# Substitutions in a minibinder against a Planctomycetia cupin domain protein

Target, a cupin domain protein from Planctomycetia: MQQNLFGNIPSSLPDELIETLASGDKVRVERIVSQGHHSAEDFWYDQEEAEWVLLLKGNARLVFQDPAEAVELQPGDYVLIAAHRKHRVDWTAPDTQTIWLAVFFRESTDD

Starting binder: EEEERRSRSSFSFESNPVFALAVSLSIAYLLELYLSNDLSLREVLELIIEAFEEIREAVEGGELGEGMTEEEVRAWVERMLQRIRRRRRR

Predicted starting complex, target first:
């Protein structure tokens, strides 16, 4: 089976397309495709996992709390989001597909 | 194991900045190989999982630590990635 990070994406995306591409003991890799999708008003992610996320195509803006920060993303940009760092997707470009590669991981059980 | 405890204490909030840097460098390296058609997507995804495990073990064991510069971490990552790629190819 041929696999391509830029392929096999429906032309219509009523919701973000989220696919797990691979997983291991404490790590998961997802492809996420957005097209104008963004977090609901007042919604903030607060994740148990840290997240390394790369924008492969498109454009997006992430907004963080503590400290408050907005990050504009274009292809090639990545962000490391610490576990429990509250963030949200403020917008994604509506006129193209925005493709993200996200790696979620947990630190060791050293707690 | 003693290094593991010290490393964990040092990285409590930025949550292992050496770990995060090593992961970022590894993924960037592997994606470059994917985009240049040197690796298939399946190979990249498998190597990401293996690299994560190698990096976690290295941080826990003290081989990767707070005192390393970005250049030293990059060199370690490149050697680790070449090692796991060769192991897979045999």
């Amino acid at each position: 089976m041929q696999q391509n990070l830029f392929g096999n994406i429906p032309s219509s995306l009523p919701d973000e397309l989220i696919e797990t591409l691979a997983s291991g003991d404490k790590v998961r890799v997802e492809r996420i495709v957005s097209q104008g999708h963004h977090s609901a008003e007042d919604f903030w992610y607060d994740q148990e996992e840290a997240e390394w996320v790369l924008l492969l195509k498109g454009n997006a803006r992430l907004v963080f709390q503590d400290p408050a920060e907005a990050v504009e993303l274009q292809p090639g940009d990545y962000v490391l989001i610490a576990a429990h760092r509250k963030h949200r997707v403020d917008w994604t470009a509506p006129d193209t597909q925005t493709i993200w590669l996200a790696v979620f991981f947990r630190e060791s059980t050293d707690d | 194991e003693e290094e593991e405890r010290r490393s964990r204490s040092s990285f409590s909030f930025e949550s292992n900045p050496v770990f995060a840097l090593a992961v970022s460098l590894s993924i960037a390296y592997l994606l470059e190989l994917y985009l240049s058609n040197d690796l298939s997507l399946r190979e990249v995804l498998e190597l990401i999982i293996e690299a994560f495990e190698e990096i976690r073990e290295a941080v826990e064991g003290g081989e990767l630590g707070e005192g390393m510069t970005e250049e030293e971490v990059r060199a370690w990552v490149e050697r680790m990635l070449q090692r796991i790629r060769r192991r897979r190819r045999r």

All structures and binding effects described here are computed predictions, not measurements.

## Helices 2 and 3 against the target's strands

L31R replaced binder Leu31, which lay against target Leu101 from helix 2. Engineered into the template (the best design so far, here the starting binder), it loosened predicted binding. The variant could not be placed reliably on the target, probably because a long, charged side chain suited this nonpolar spot poorly.

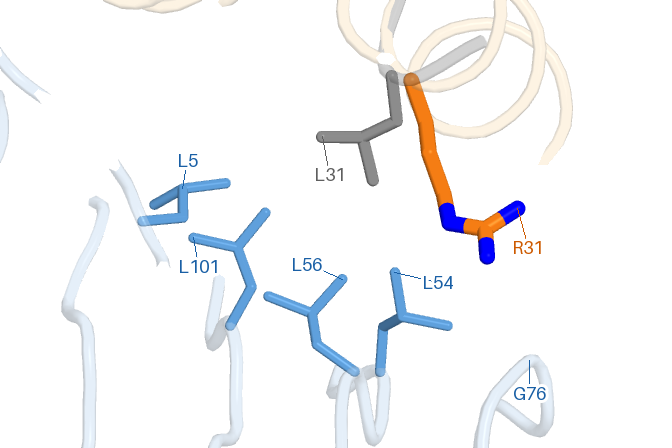
L31R laid onto the earlier design's pose near target Leu5, Leu54, Leu56 and Leu101, with the old side chain gray, the new one orange and target residues blue. Dashes in these pictures mark polar contacts in a single prediction; the text counts only contacts that most of the models share.

F52M and R56Y were combined in helix 3, where Phe52 touched target Val27 and Phe105 and Arg56 had no stable partner. Predicted affinity rose sharply, and this variant became the template. Met52 kept both contacts, while Tyr56 packed against target Lys26 and Arg106 and hydrogen-bonded to the Arg106 backbone. The pose shifted, and binder Val23 gained a contact with target Phe105. A tyrosine ring can lie along the aliphatic stems of basic residues that would repel arginine, although neither substitution was tested alone.

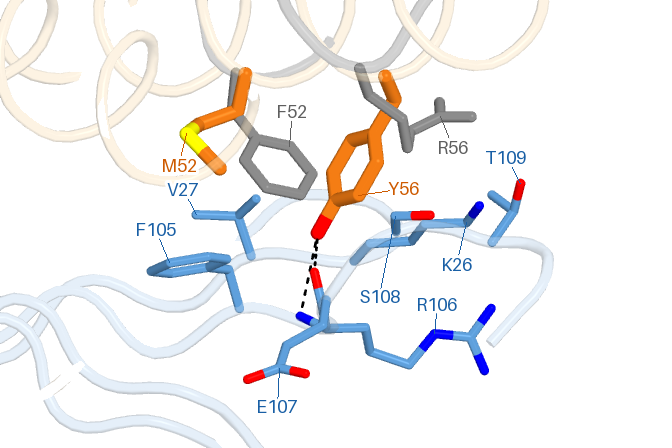
F52M and R56Y with target Lys26, Val27, Phe105 and Arg106.

S24A removed the hydroxyl of Ser24, a helix 2 residue that rested on target Tyr78. Following this substitution, the complex showed severely impaired predicted binding, and no dependable pose emerged. Ser24 had hydrogen-bonded to target Trp52 in the starting design, so the hydroxyl may have mattered, but that bond was not evident in the template.

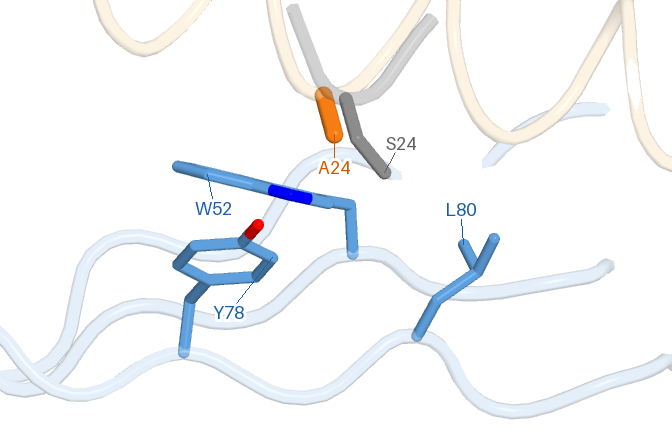
S24A with target Trp52, Tyr78 and Leu80.

S7V altered a helix 1 residue with no regular target contact, and the accompanying I27P replaced a helix 2 residue packed against target Trp52 and Val103. The resulting binder was a weaker predicted hit than the template. Val7 found no partner, and Pro27 retained only Trp52. Elsewhere, binder Phe13 reached target Glu107, binder Ile48 reached Val103, and the binder's Ser24 formed a backbone hydrogen bond with Trp52. Proline, which disrupts helices, was the likelier but unproven cause of the decline.

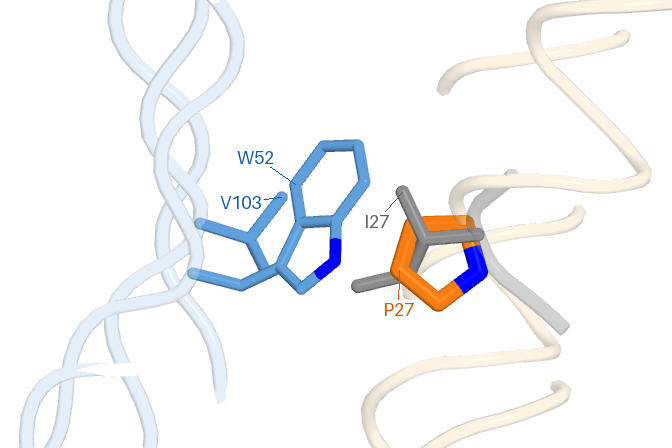
I27P with target Trp52 and Val103.

## The binder's N-terminal region and helix 3

N16D placed a negative charge at binder Asn16, a loop residue without lasting target contacts. Relative to the template, the variant was predicted to bind far worse. Asp16 had no partner either, but the pose moved and binder Val23 picked up target Trp52. The contacts did not explain the loss.

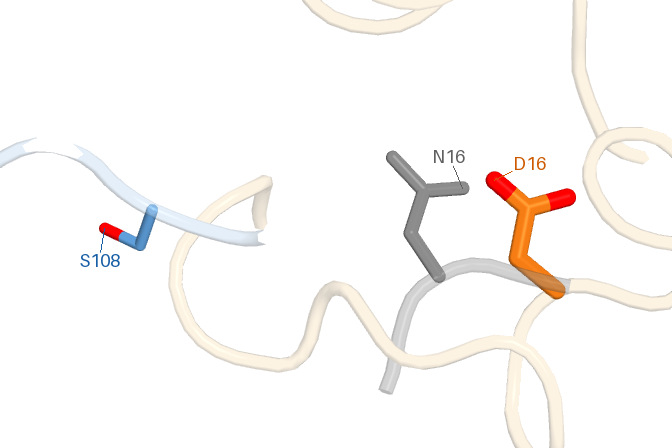
N16D with target Ser108.

R6N changed Arg6 of helix 1, which did not engage the target. Variant and template were predicted to bind about equally, and the template was kept. Asn6 likewise formed no stable contact, consistent with a position outside the interface.

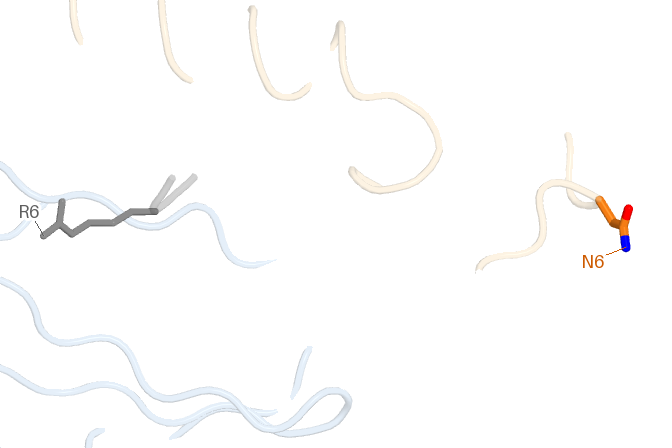
R6N, with the old binder laid onto the new pose and no target residue near enough to draw.

S9G, at a non-contacting helix 1 position, was paired with Y56R, which removed the ring lying against target Lys26 and Arg106. Engineered into the template, the pair greatly loosened modelled binding. Gly9 only grazed target Asp111, and Arg56 formed a salt bridge with target Asp25 in place of the tyrosine's packing and backbone hydrogen bond. This again pointed to the value of Tyr56, though glycine may also have destabilized helix 1.

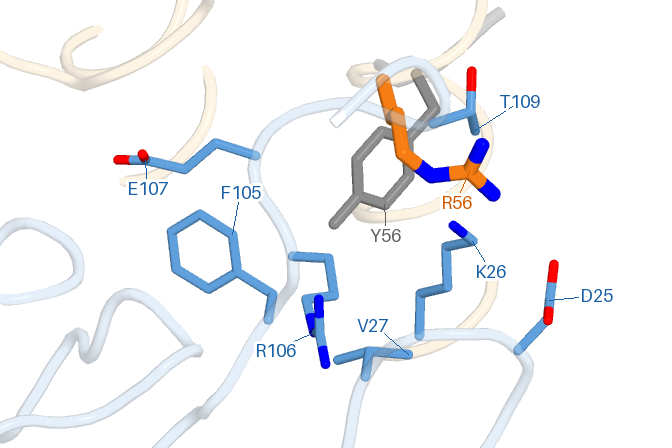
Y56R with target Asp25, Lys26 and Arg106.

L45F enlarged Leu45 of helix 3, which sat against target Leu21 and Val29. Predicted affinity fell steeply, and the binder's placement became uncertain. The rigid ring was probably too bulky for a site that accommodated leucine.

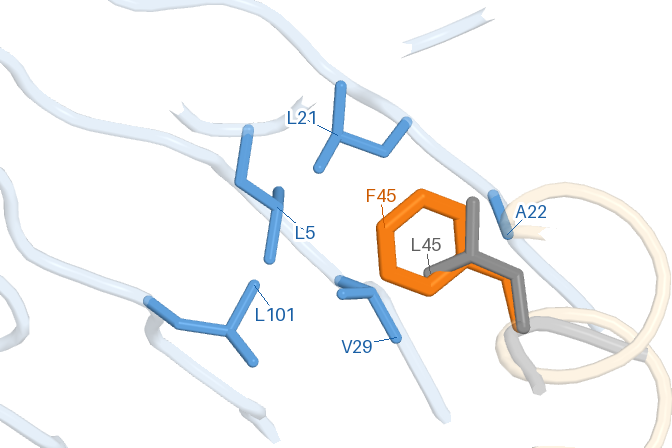
L45F with target Leu21, Ala22 and Val29.

## The target's N-terminal loop and neighbouring surfaces

Y34K replaced Tyr34 of helix 2, which hydrogen-bonded to target Asn4 and the Leu5 backbone while also packing against Leu5. Following the substitution, predicted binding was greatly impaired. No reliable complex was obtained, suggesting that a flexible, charged lysine could not stand in for a ring that supplied both packing and a well-placed hydroxyl.

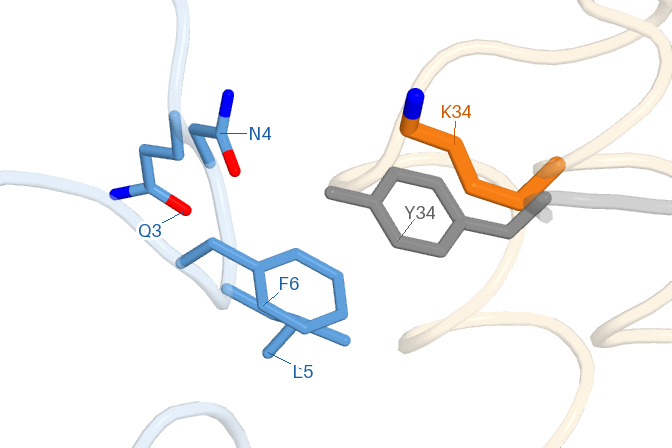
Y34K with target Gln3, Asn4, Leu5 and Phe6.

L31F and R42A were introduced together. In this template, Leu31 touched target Trp52 and Leu101, whereas Arg42 of helix 3 had no consistent partner. The binder was a much weaker predicted hit. Phe31 contacted target Leu5, Leu54 and Leu101 but not Trp52, and Ala42 remained unengaged. The larger ring may have crowded the interface despite reaching more residues, although R42A could have contributed.

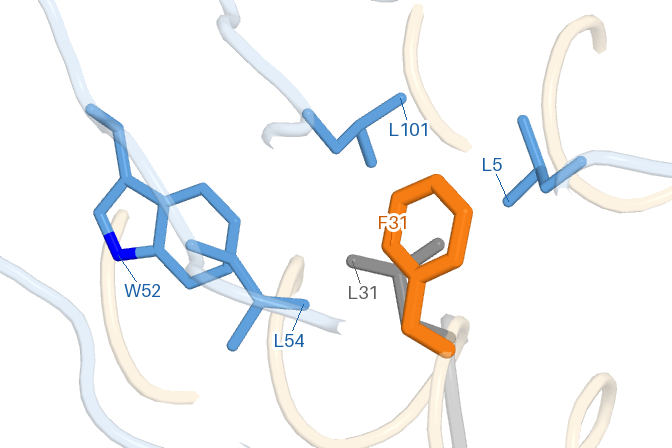
L31F with target Leu5, Trp52, Leu54 and Leu101.

F11A truncated a binder loop residue that had no persistent target contact, while L41V shortened a helix 3 residue lying along target Gln2, Gln3, Asn4 and Leu5. Relative to the template, the variant was expected to bind far worse. Its pose was unresolved. Valine may have been too short to support the target's loop, or the binder may have needed the Phe11 ring.

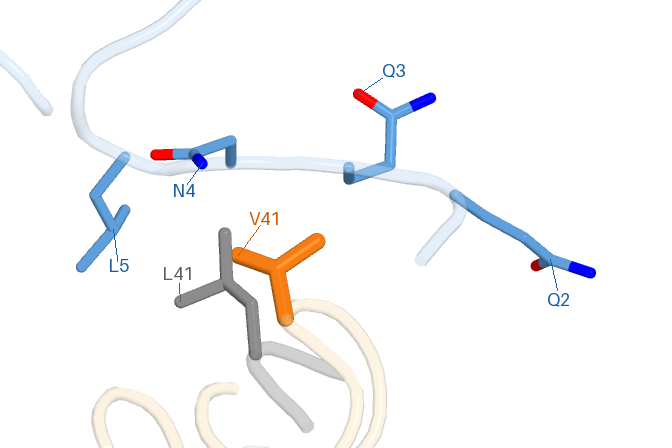
L41V with target Gln2, Gln3, Asn4 and Leu5.

Y34N put a small amide in place of the tyrosine that held target Asn4 and Leu5. Of variant and template, the variant was predicted to bind much more weakly. Asn34 made no sustained contact, and a new hydrogen bond from binder Tyr56 to the target's Ser108 backbone did not compensate. Polarity alone was apparently insufficient without the ring's reach and packing surface.

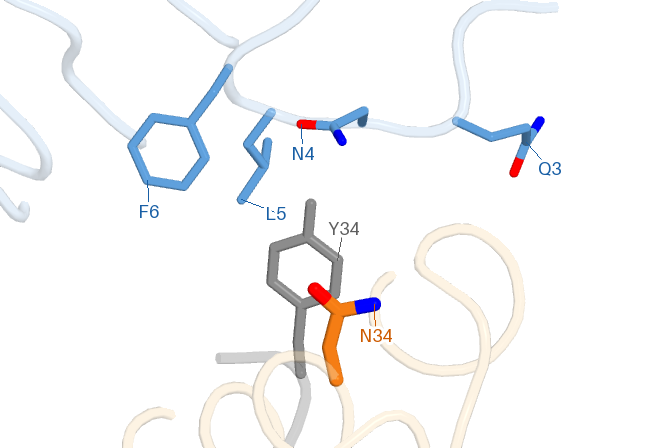
Y34N with target Gln3, Asn4, Leu5 and Phe6.

S15V changed binder Ser15, a loop residue without a steady partner on the target. Engineered into the template, it drastically loosened computed binding. Val15 was also unengaged, yet the pose shifted. The contacts offered no explanation, though a β-branched residue might have altered the loop's shape.

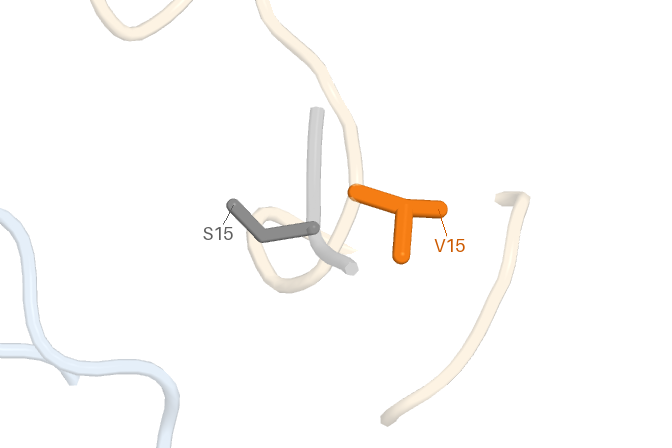
S15V, with the old binder laid onto the new pose and no target residue close enough to show.

E32D shortened a non-contacting helix 2 residue, and L41D put a carboxylate where leucine had lain along target Gln2 through Leu5. Predicted affinity for the double variant dropped sharply, leaving no trustworthy pose. Loss of the leucine's nonpolar surface was a plausible cause, as with L41V, but both new aspartates could also have weakened their helices.

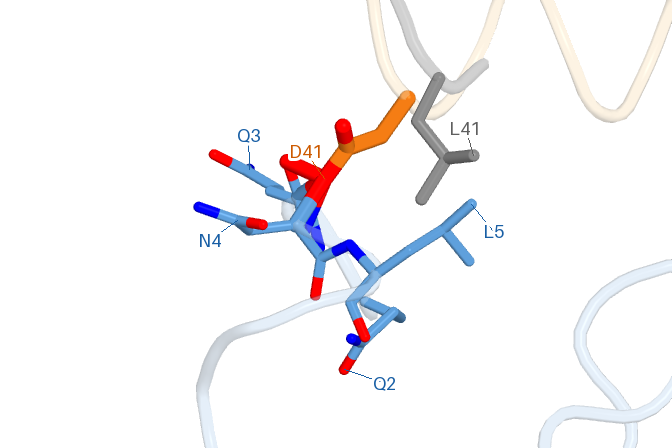
L41D with target Gln2, Gln3, Asn4 and Leu5.

Y34D replaced the tyrosine bound to target Asn4 and Leu5, alongside R42L at a position without regular contacts. Following these substitutions, the modelled complex showed heavily impaired binding. Asp34 only brushed Leu5, Leu42 found no partner, and binder Phe13 gained target Glu107. The result matched both single substitutions at position 34, so losing the tyrosine was probably enough to account for it.

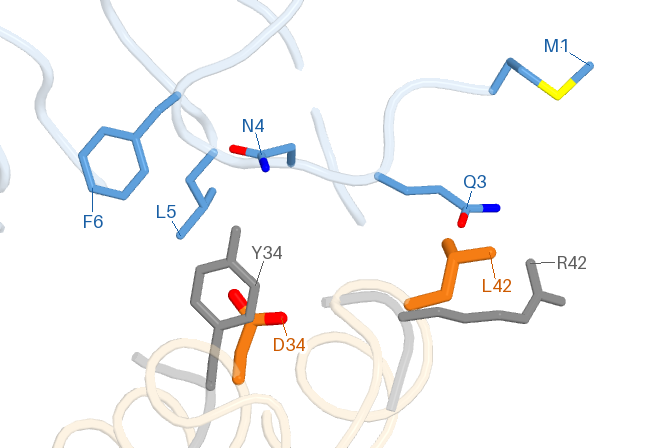
Y34D and R42L with target Gln3, Asn4, Leu5 and Phe6.

## The middle of helix 2

L31V shortened the binder leucine that touched target Trp52 and Leu101. This binder was a stronger predicted hit and became the template. Val31 kept Trp52 but no longer contacted Leu101, so added contacts did not account for the gain. Together with the arginine and phenylalanine variants, this suggested a tight site where a compact nonpolar residue let the helix settle more comfortably.

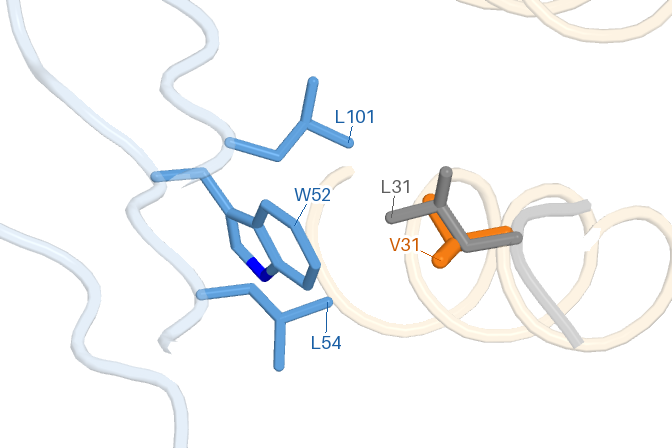
L31V with target Trp52, Leu54 and Leu101.

I27L exchanged the isoleucine packed against target Trp52 and Val103 for its isomer. Relative to the template, the variant was predicted to bind about the same, and it was not carried forward. Leu27 preserved both contacts, while binder Val31 gained target Leu54 and binder Tyr56 gained target Thr109. The site appeared to accept either branching pattern in an aliphatic side chain of this size.

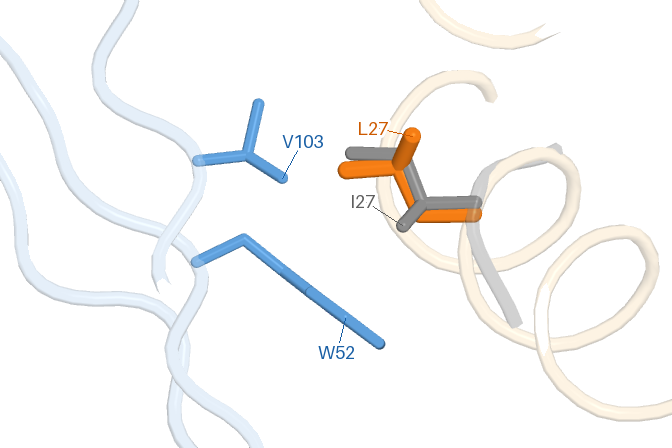
I27L with target Trp52 and Val103.

## The overall interface

The best design carried L31V, F52M and R56Y. It had a confidently modelled interface and was predicted to bind far better than the starting binder.

Final binder: EEEERRSRSSFSFESNPVFALAVSLSIAYLVELYLSNDLSLREVLELIIEAMEEIYEAVEGGELGEGMTEEEVRAWVERMLQRIRRRRRR

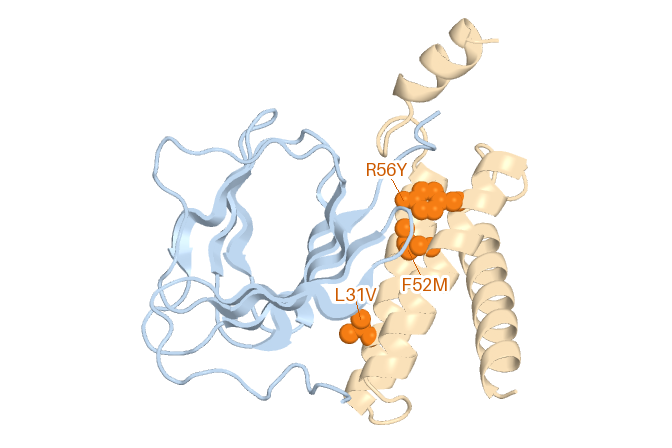
The whole final complex, with the target pale blue, the binder pale orange and side chains that differ from the start as orange spheres.

The predictions favored a largely nonpolar face on helices 2 and 3, flanked by two tyrosines that each combined packing with hydrogen bonding. Binder Tyr34 held target Asn4 and Leu5, and every replacement tried greatly reduced predicted binding. Binder Tyr56 lay against target Lys26 and Arg106, with its support coming only from paired substitutions.

Between them, the models preferred well-fitted side chains to bulky ones. These were valine at binder position 31 against target Trp52, isoleucine or leucine at 27 against Trp52 and Val103, and leucine at 45 against Leu21 and Val29. Serine was preferred to alanine at 24, beside target Tyr78, and leucine at 41 appeared to suit the target's N-terminal loop. Target Phe105 was covered by binder Phe13, Phe19, Val23 and Met52, whose separate contributions were untested.

The predictions argued against arginine at binder position 31, phenylalanine at 45 and, less certainly, phenylalanine at 31, proline at 27, valine or aspartate at 41 and arginine at 56. They also favored keeping binder Ser15 and Asn16, which proved sensitive despite having no stable contact with the target.